Designing a minibinder against the FMN reductase RutF

A binder that covers a charged protein surface must make up for the water it displaces. This site on RutF, an NADH-dependent FMN reductase from Alphaproteobacteria, posed that problem across strands, loops and a short stretch of helix, where arginines and acidic residues lay among small nonpolar side chains.

The target sequence was: MSLRDEFIHAMSRAAATVSVVTTDGPAGRAGITVSAMTSVSADGDAPTILVCINKGASAAEPILRNGRFAVNVLCEDQQNEADIFAGRTDVEDRFADVPWDVLETGAPVLRGLAGFDCDLASADLVGTHHVIIGAVRAVRVREEGAPLIYGMRSYLKTERA

The 83-residue starting binder was: NLKLSSRQGLDGAYFLIFVAAKFSGKMLGFSLRRKVLEELKKTGDAEEFYEIARRLLREFYKNLSEEEIEEIIEEAREYLKSQ

Here is the predicted structure of the unmutated complex.
């Protein structure tokens, strides 16, 4: 078994929140489901968040060219949204079937557990993925609900300890 | 001339940054993009937007000719008309 295969297997064992990265602007409206998301810093000129996006994804170029995007942490009841933006459904307009609005940048913000409305701060291509830093301009939080979690090749349920 | 809504000013500013990067071959760093966004989103008048945009392009994109700057402004004008 190659190191690549071992890596993919090992990563599948780690559970992660499911997020959707959304954008709109001169390069078009697009969105993509991601699990590679983390905060970077709450301090400095603006809070920062990091996402990784496959360079071959149709949303990659719009996210980079529009220079603005939202990171939408999904609620546990939003598997349908996760599947839509992962390309697992046959919908033509991914945004027609989900509620969204805008905060400050003009990027679509979904009705998730938490939304981070960002300016593009930096992007670096690392292998097959863009490592993208967003500078947060506004946030929206749903005070009730649990995050959507994916791991072990399935959506998982969570309980508070 | 034309009044710009706050949203049109914001979208115009993002568009200007996008087109300028296309002409110059380089995207502005975050601090400079933020400054451009803050200056342009406050304009309520299209001619004021274009005058400020020209100044910012000259200041931040030293490699652009006056012809290229006017091409960028014309693209922004067409974009804002379509909004």
């Amino acid at each position: 078994m190659s190191l690549r295969d071992e890596f993919i297997h090992a990563m599948s064992r780690a559970a992660a929140t499911v997020s959707v990265v959304t954008t709109d602007g001169p390069a078009g409206r697009a969105g993509i489901t991601v699990s590679a998301m983390t905060s970077v810093s709450a301090d400095g000129d603006a809070p920062t968040i990091l996402v990784c996006i496959n360079k071959g994804a149709s949303a990659a170029e719009p996210i980079l060219r529009n220079g603005r995007f939202a990171v939408n942490v999904l609620c546990e009841d939003q598997q349908n949204e996760a599947d839509i933006f992962a390309g697992r459904t046959d919908v033509e307009d991914r945004f027609a079937d989900v509620p969204w609005d805008v905060l400050e940048t003009g990027a679509p913000v979904l009705r998730g557990l938490a939304g981070f409305d960002c300016d593009l701060a930096s992007a670096d291509l690392v292998g097959t993925h863009h490592v993208i830093i967003g500078a947060v301009r506004a946030v929206r939080v749903r005070e009730e609900g649990a995050p959507l979690i994916y791991g072990m090749r399935s959506y998982l349920k969570t309980e508070r300890a | 001339n034309l009044k710009l809504s706050s949203r049109q000013g914001l979208d115009g500013a993002y568009f200007l940054i996008f087109v300028a990067a296309k002409f110059s071959g380089k995207m502005l760093g975050f601090s400079l993009r933020r400054k451009v966004l803050e200056e342009l989103k406050k304009t309520g008048d299209a001619e004021e937007f274009y005058e400020i945009a020209r100044r910012l392009l000259r200041e931040f994109y030293k490699n652009l000719s006056e012809e290229e700057i006017e091409e960028i402004i014309e693209e922004a004008r067409e974009y804002l008309k379509s909004q």

The binder met the target with its first two helices, and each variant was made from the running best and compared with it. All structures and effects described here came from computation, not from experiment.

The mutation Leu37→Asp, in the binder's second helix, was a large predicted setback. Leu37 had only grazed the target's Asp119, yet the variant had no reliable binding pose. A carboxylate placed beside another may have brought repulsion and a cost for shedding water.

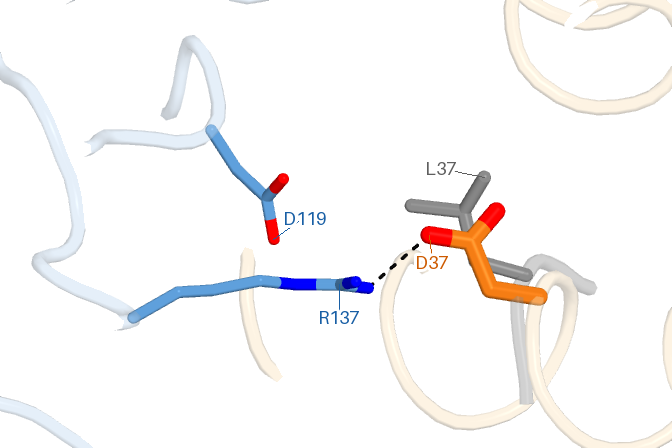
Leu37→Asp near the target's Asp119 and Arg137, with the old side chain gray, the new one orange and target residues blue. Dashes in these pictures mark polar contacts in a single prediction; only those that persist from model to model count as bonds in the text.

For Phe30→Leu, also in the second helix, the predicted result was a gain, and this variant became the running best. Leucine lay against the target's Ala121 and Ala135, as phenylalanine had. Elsewhere, the binder's Arg7 gained a salt bridge to the target's Asp24, and its Tyr79 reached the target's Pro26 as its Phe18 left it. The benefit may have come from such shifts, since the local contacts did not explain it.

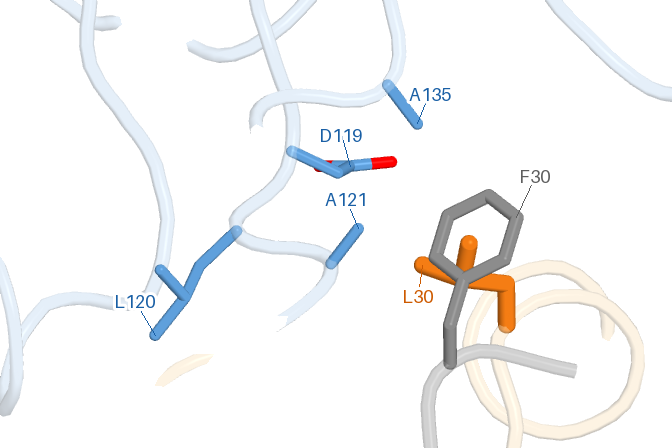
Phe30→Leu beside the target's Asp119, Leu120, Ala121 and Ala135.

Relative to the running best, Tyr14→Ser with Leu30→Ile made a far poorer predicted binder, with no dependable pose. Tyr14, in the first helix, had rested against the target's Arg68 and Thr105 and hydrogen-bonded to its Asp119. Serine is probably too short to do that, although isoleucine's different branching could also have contributed.

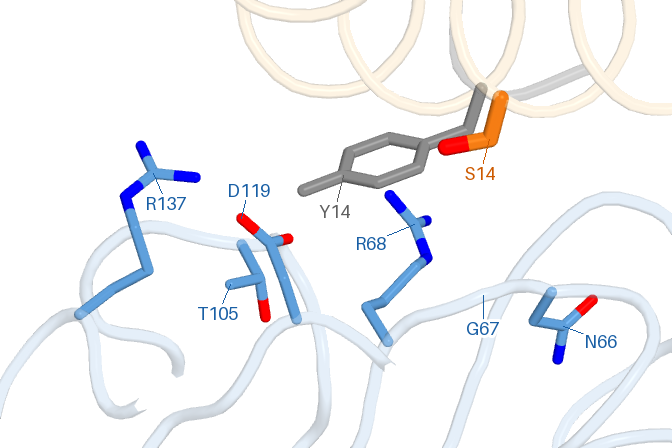
Tyr14→Ser overlaid on the earlier pose, near the target's Arg68, Thr105 and Asp119.

Comparing Phe18→His with the running best gave the predicted advantage to the running best. Histidine kept this first-helix position against the target's Arg65 and even added a hydrogen bond to it, but the binder's Arg7 lost touch with the target's Gly106. The new bond may not have repaid the cost of covering a more polar ring.

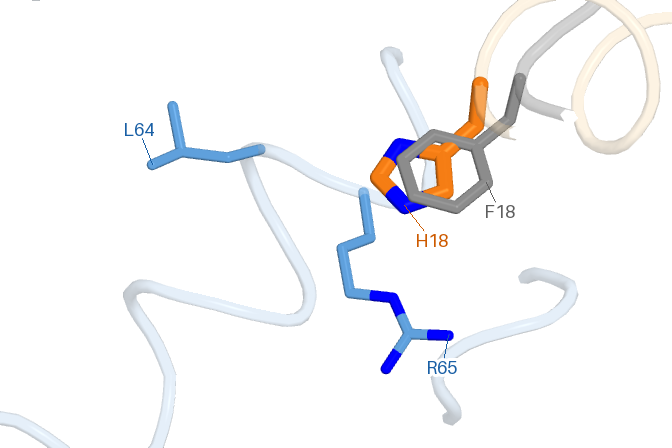
Phe18→His beside the target's Leu64 and Arg65.

With Asp11→Glu and Tyr14→Phe together, modelled engagement of the target waned sharply, and no convincing complex emerged. Asp11, in the first helix, had formed a salt bridge with the target's Arg68. One mutation lengthened that acidic side chain, while the other removed the hydroxyl that bonded to the target's Asp119. This variant could not separate the two effects.

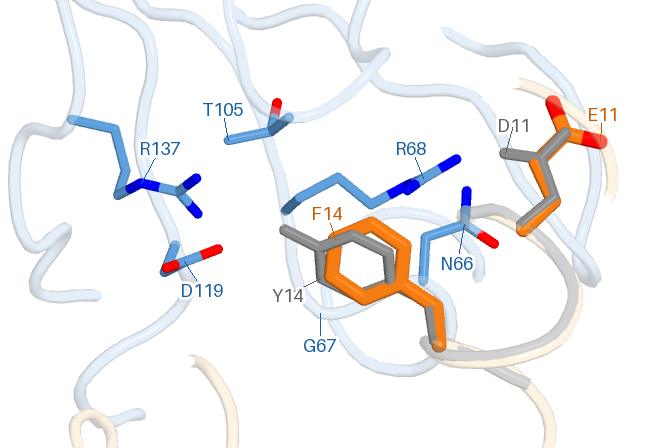
Tyr14→Phe and Asp11→Glu overlaid on the earlier pose, near the target's Arg68, Thr105 and Asp119.

With Leu30→Ala and Arg34→Met, affinity was expected to decrease. Methionine lay against the target's Arg137, replacing a like-charge encounter on the second helix, but alanine reached only the target's Ala121 and lost Ala135. The binder's Arg7 also let go of the target's Asp24 and Gly106. These losses plausibly outweighed any relief from repulsion.

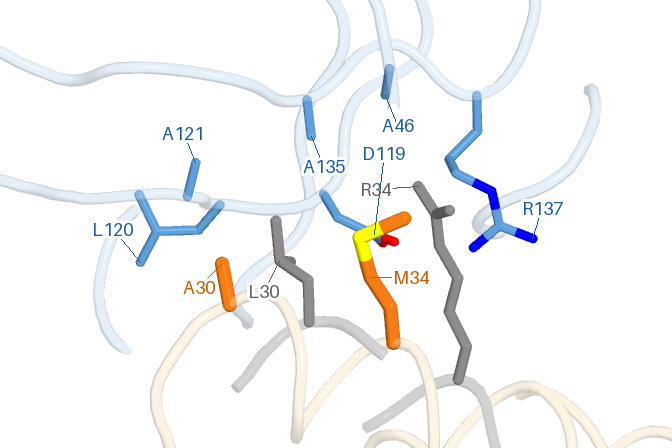
Leu30→Ala and Arg34→Met near the target's Ala121, Ala135 and Arg137.

Arg33→Tyr amounted to a severe setback in the prediction. Arg33 had reached from the second helix to hydrogen-bond with the backbone of the target's Leu120, in a strand. The variant found no trustworthy pose, perhaps because a rigid ring could not put its donor where flexible arginine had.

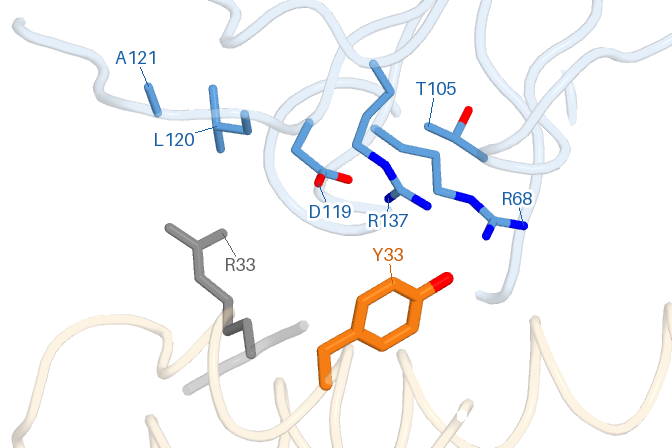
Arg33→Tyr overlaid on the earlier pose, near the target's Asp119, Leu120 and Ala121.

The computed verdict on Asp11→Glu alone was a large loss. Although the charge was unchanged, the binder could no longer be placed with confidence, suggesting that the salt bridge to the target's Arg68 depended on side-chain length. This mutation was thus enough to account for the earlier result with Tyr14→Phe, leaving the hydroxyl's own value unsettled.

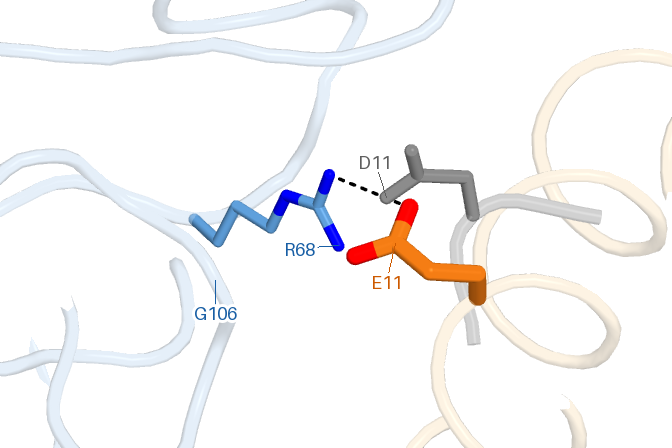
Asp11→Glu near the target's Arg68 and Gly106.

Tyr14→Gln made the design a much poorer predicted binder than the running best, and left its pose uncertain. Glutamine can donate a hydrogen bond, but it is shorter and has no ring. Tyrosine's fit against the target's Arg68 and Thr105, together with its reach to Asp119, probably mattered more than polarity alone.

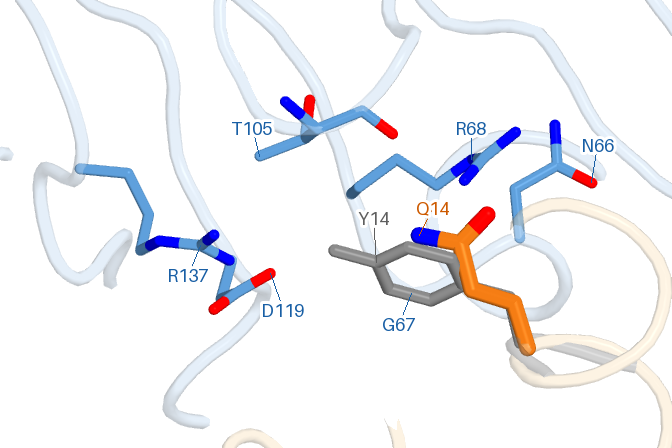
Tyr14→Gln overlaid on the earlier pose, near the target's Arg68, Thr105 and Asp119.

Set against Tyr14→Trp with Leu37→Met, the running best held a wide predicted advantage. The variant had no well-defined pose. Tryptophan's larger ring may have fitted poorly against the target's Arg68 and Thr105, and it lacked the hydroxyl. Leu37 had only skimmed the target's Arg137, but a contribution from methionine could not be excluded.

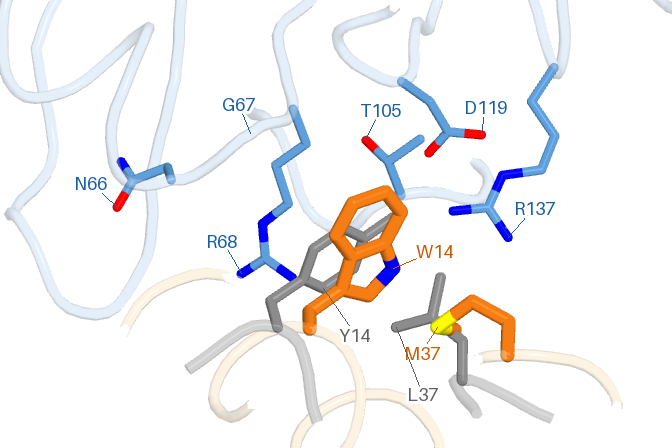
Tyr14→Trp and Leu37→Met near the target's Arg68, Thr105, Asp119 and Arg137.

Predicted engagement by the variant combining Arg7→His and Arg34→His fell steeply, with no credible pose. From the first helix, Arg7 had paired with the target's Asp24 and hydrogen-bonded to its Gly106 backbone, despite lying near its Arg68. Arg34 had merely sat near the target's like-charged Arg137. Shorter, mostly neutral histidine seemed likelier to hurt at position 7, though neither change was tested alone.

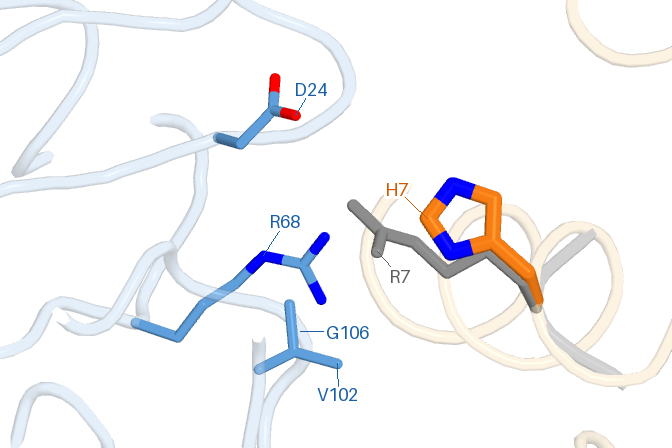
Arg7→His overlaid on the earlier pose, near the target's Asp24, Arg68 and Gly106.

With Arg33→Asp, affinity was expected to drop greatly, and no reliable complex was found. Aspartate could not replace arginine as a donor to the backbone of the target's Leu120, and its negative charge may also have been repelled by the neighboring Asp119.

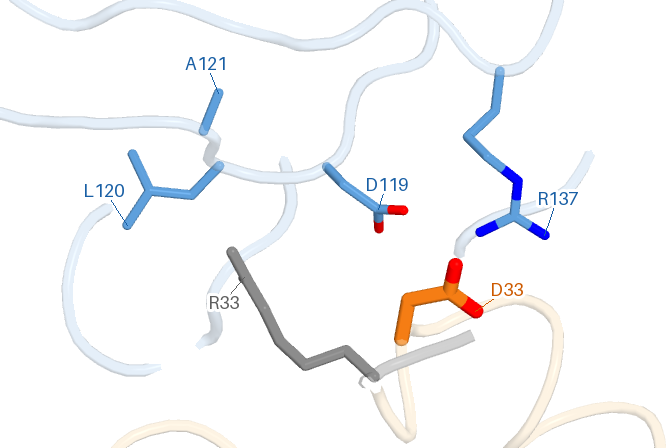
Arg33→Asp overlaid on the earlier pose, near the target's Asp119, Leu120 and Arg137.

Asp11→Gln was a major predicted setback, again without a settled pose. Glutamine removed the charge that paired with the target's Arg68 and also lengthened the side chain. Taken with the glutamate result, this suggested that aspartate's short reach mattered, probably along with its charge.

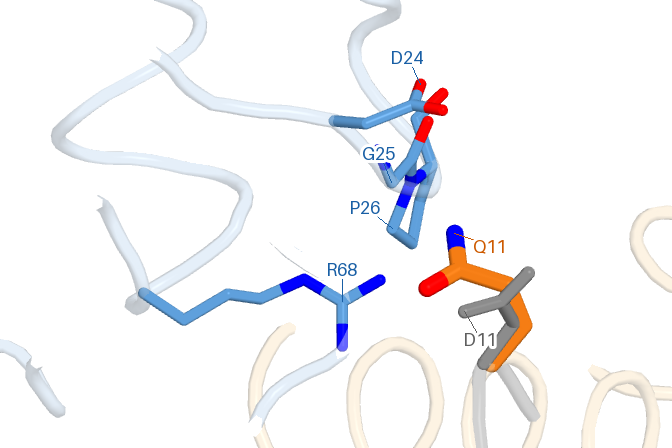
Asp11→Gln overlaid on the earlier pose, near the target's Asp24, Pro26 and Arg68.

The modelled call for Arg33→Leu was a heavy loss. Leucine suits a helix but has no side-chain donor for the backbone of the target's Leu120, and no dependable pose emerged. Aromatic, acidic and aliphatic replacements had now fared alike, pointing to a need for arginine's long, positively charged donor.

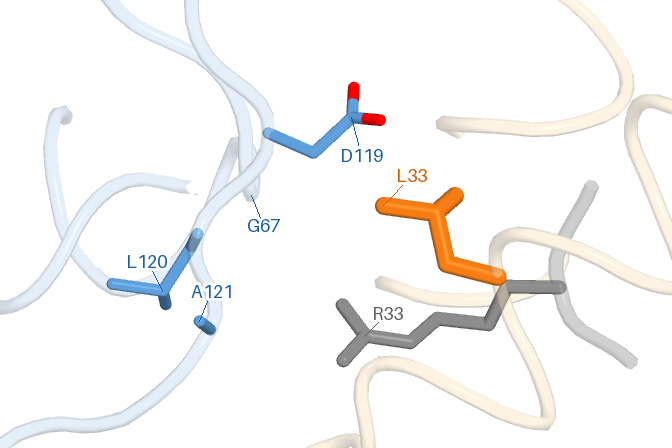
Arg33→Leu near the target's Asp119, Leu120 and Ala121.

Leu37→Tyr made a far better predicted binder and became the running best, carrying Leu30 forward. Where leucine had just brushed the target's Arg137, tyrosine lightly touched Gly67, Asp119 and Arg137. The binder's Arg7 traded the target's Asp24 and Gly106 for a hydrogen bond to the Thr105 backbone, while its Phe18 regained the target's Pro26 and its Met27 met the target's Arg65. Tyrosine's own contacts seemed too faint to explain the gain, so the ring may have helped reseat the binder.

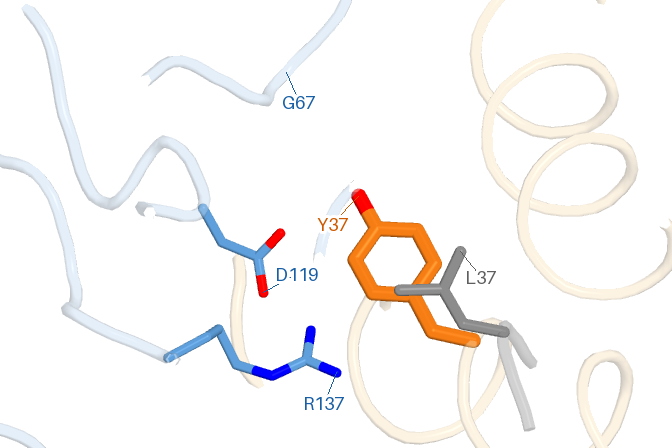
Leu37→Tyr near the target's Gly67, Asp119 and Arg137.

Between Ala21→Val with Leu30→Tyr and the running best, the predicted advantage went to the variant, so both mutations were kept. Leu30 had by then lain against the target's Asp119 and Ala121. Tyrosine kept those contacts, reached Ala135 and hydrogen-bonded to Asp119, which phenylalanine's side chain could not have done. The binder's Met27 lost the target's Arg65. Position 21, in the first helix, had no lasting target contact before or after, so tyrosine was the likelier cause, although it was not isolated.

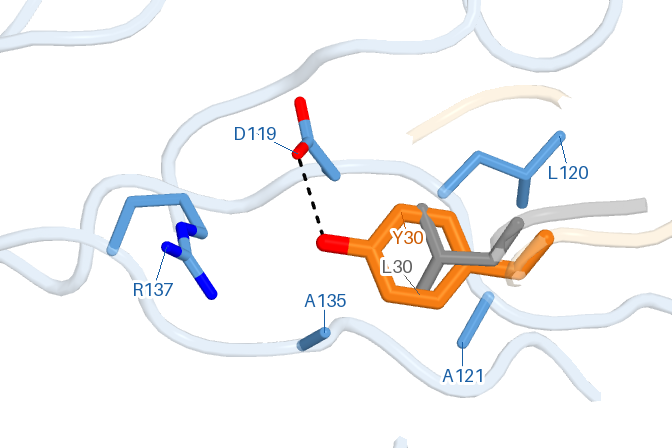
Leu30→Tyr beside the target's Asp119, Ala121 and Ala135.

With Arg34→Gln and Tyr37→Glu, computed engagement weakened greatly and the pose became unreliable. Glutamine removed a positive charge near the target's Arg137, while glutamate replaced a ring that had settled against the target's Asp119. As with aspartate at position 37, repulsion between acids was a plausible cause, but glutamine's share remained unknown.

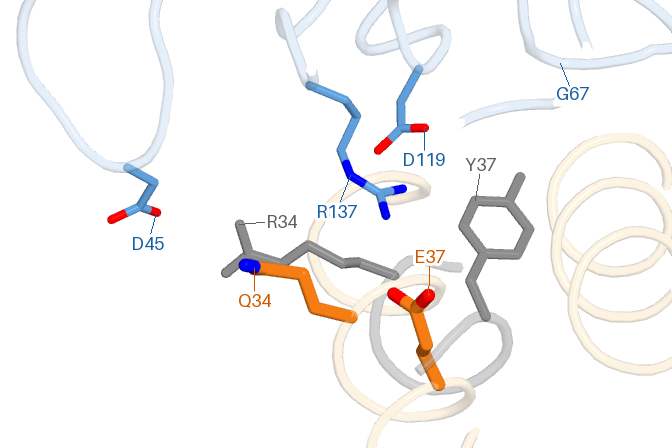
Tyr37→Glu and Arg34→Gln near the target's Gly67, Asp119 and Arg137.

The best design overall carried Ala21→Val, Phe30→Tyr (by way of leucine) and Leu37→Tyr. It was predicted to bind far better than the starting design, with a confidently modelled interface.

Its sequence was: NLKLSSRQGLDGAYFLIFVAVKFSGKMLGYSLRRKVYEELKKTGDAEEFYEIARRLLREFYKNLSEEEIEEIIEEAREYLKSQ

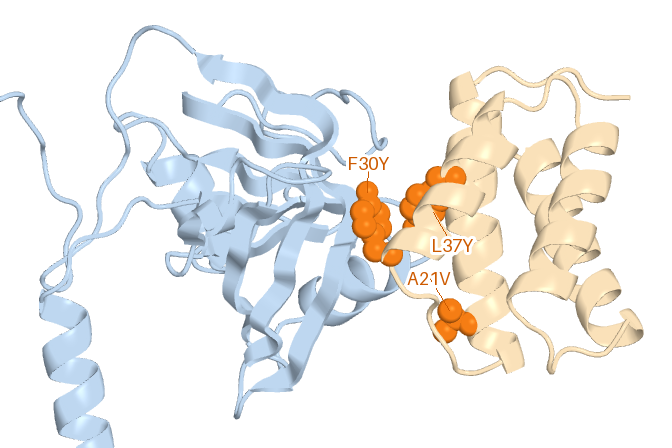
The final complex, with the target pale blue, the binder pale orange and side chains that differ from the start as orange spheres.

On the binder's first helix, the predictions favored short, acidic Asp11 for the target's Arg68, and Tyr14 to cover the target's Arg68 and Thr105 while bonding to Asp119. Phenylalanines at 15 and 18 covered the target's Pro26, with Phe18 also meeting Ala27 and Arg65. Long, basic Arg7 ended up bonding to the target's loop backbone from Leu103 to Thr105, though its role was never isolated.

On the second helix, they favored Arg33 as a donor to the target's Leu120 backbone, and tyrosines at 30 and 37 around the target's Asp119, with Tyr30 also covering Ala121 and Ala135. The binder's Lys41 finished in a salt bridge with the target's Glu104. Arg34 stayed despite the target's nearby Arg137, having been replaced only alongside other mutations.

The predictions argued against acids at binder positions 33 and 37, a longer side chain at 11, histidine at 18, replacing Tyr14 or Arg33, and, less certainly, shrinking position 30 to alanine. Overall, they favored aromatic rings that also offered a hydroxyl near the target's Asp119, supported by charged side chains of suitable length.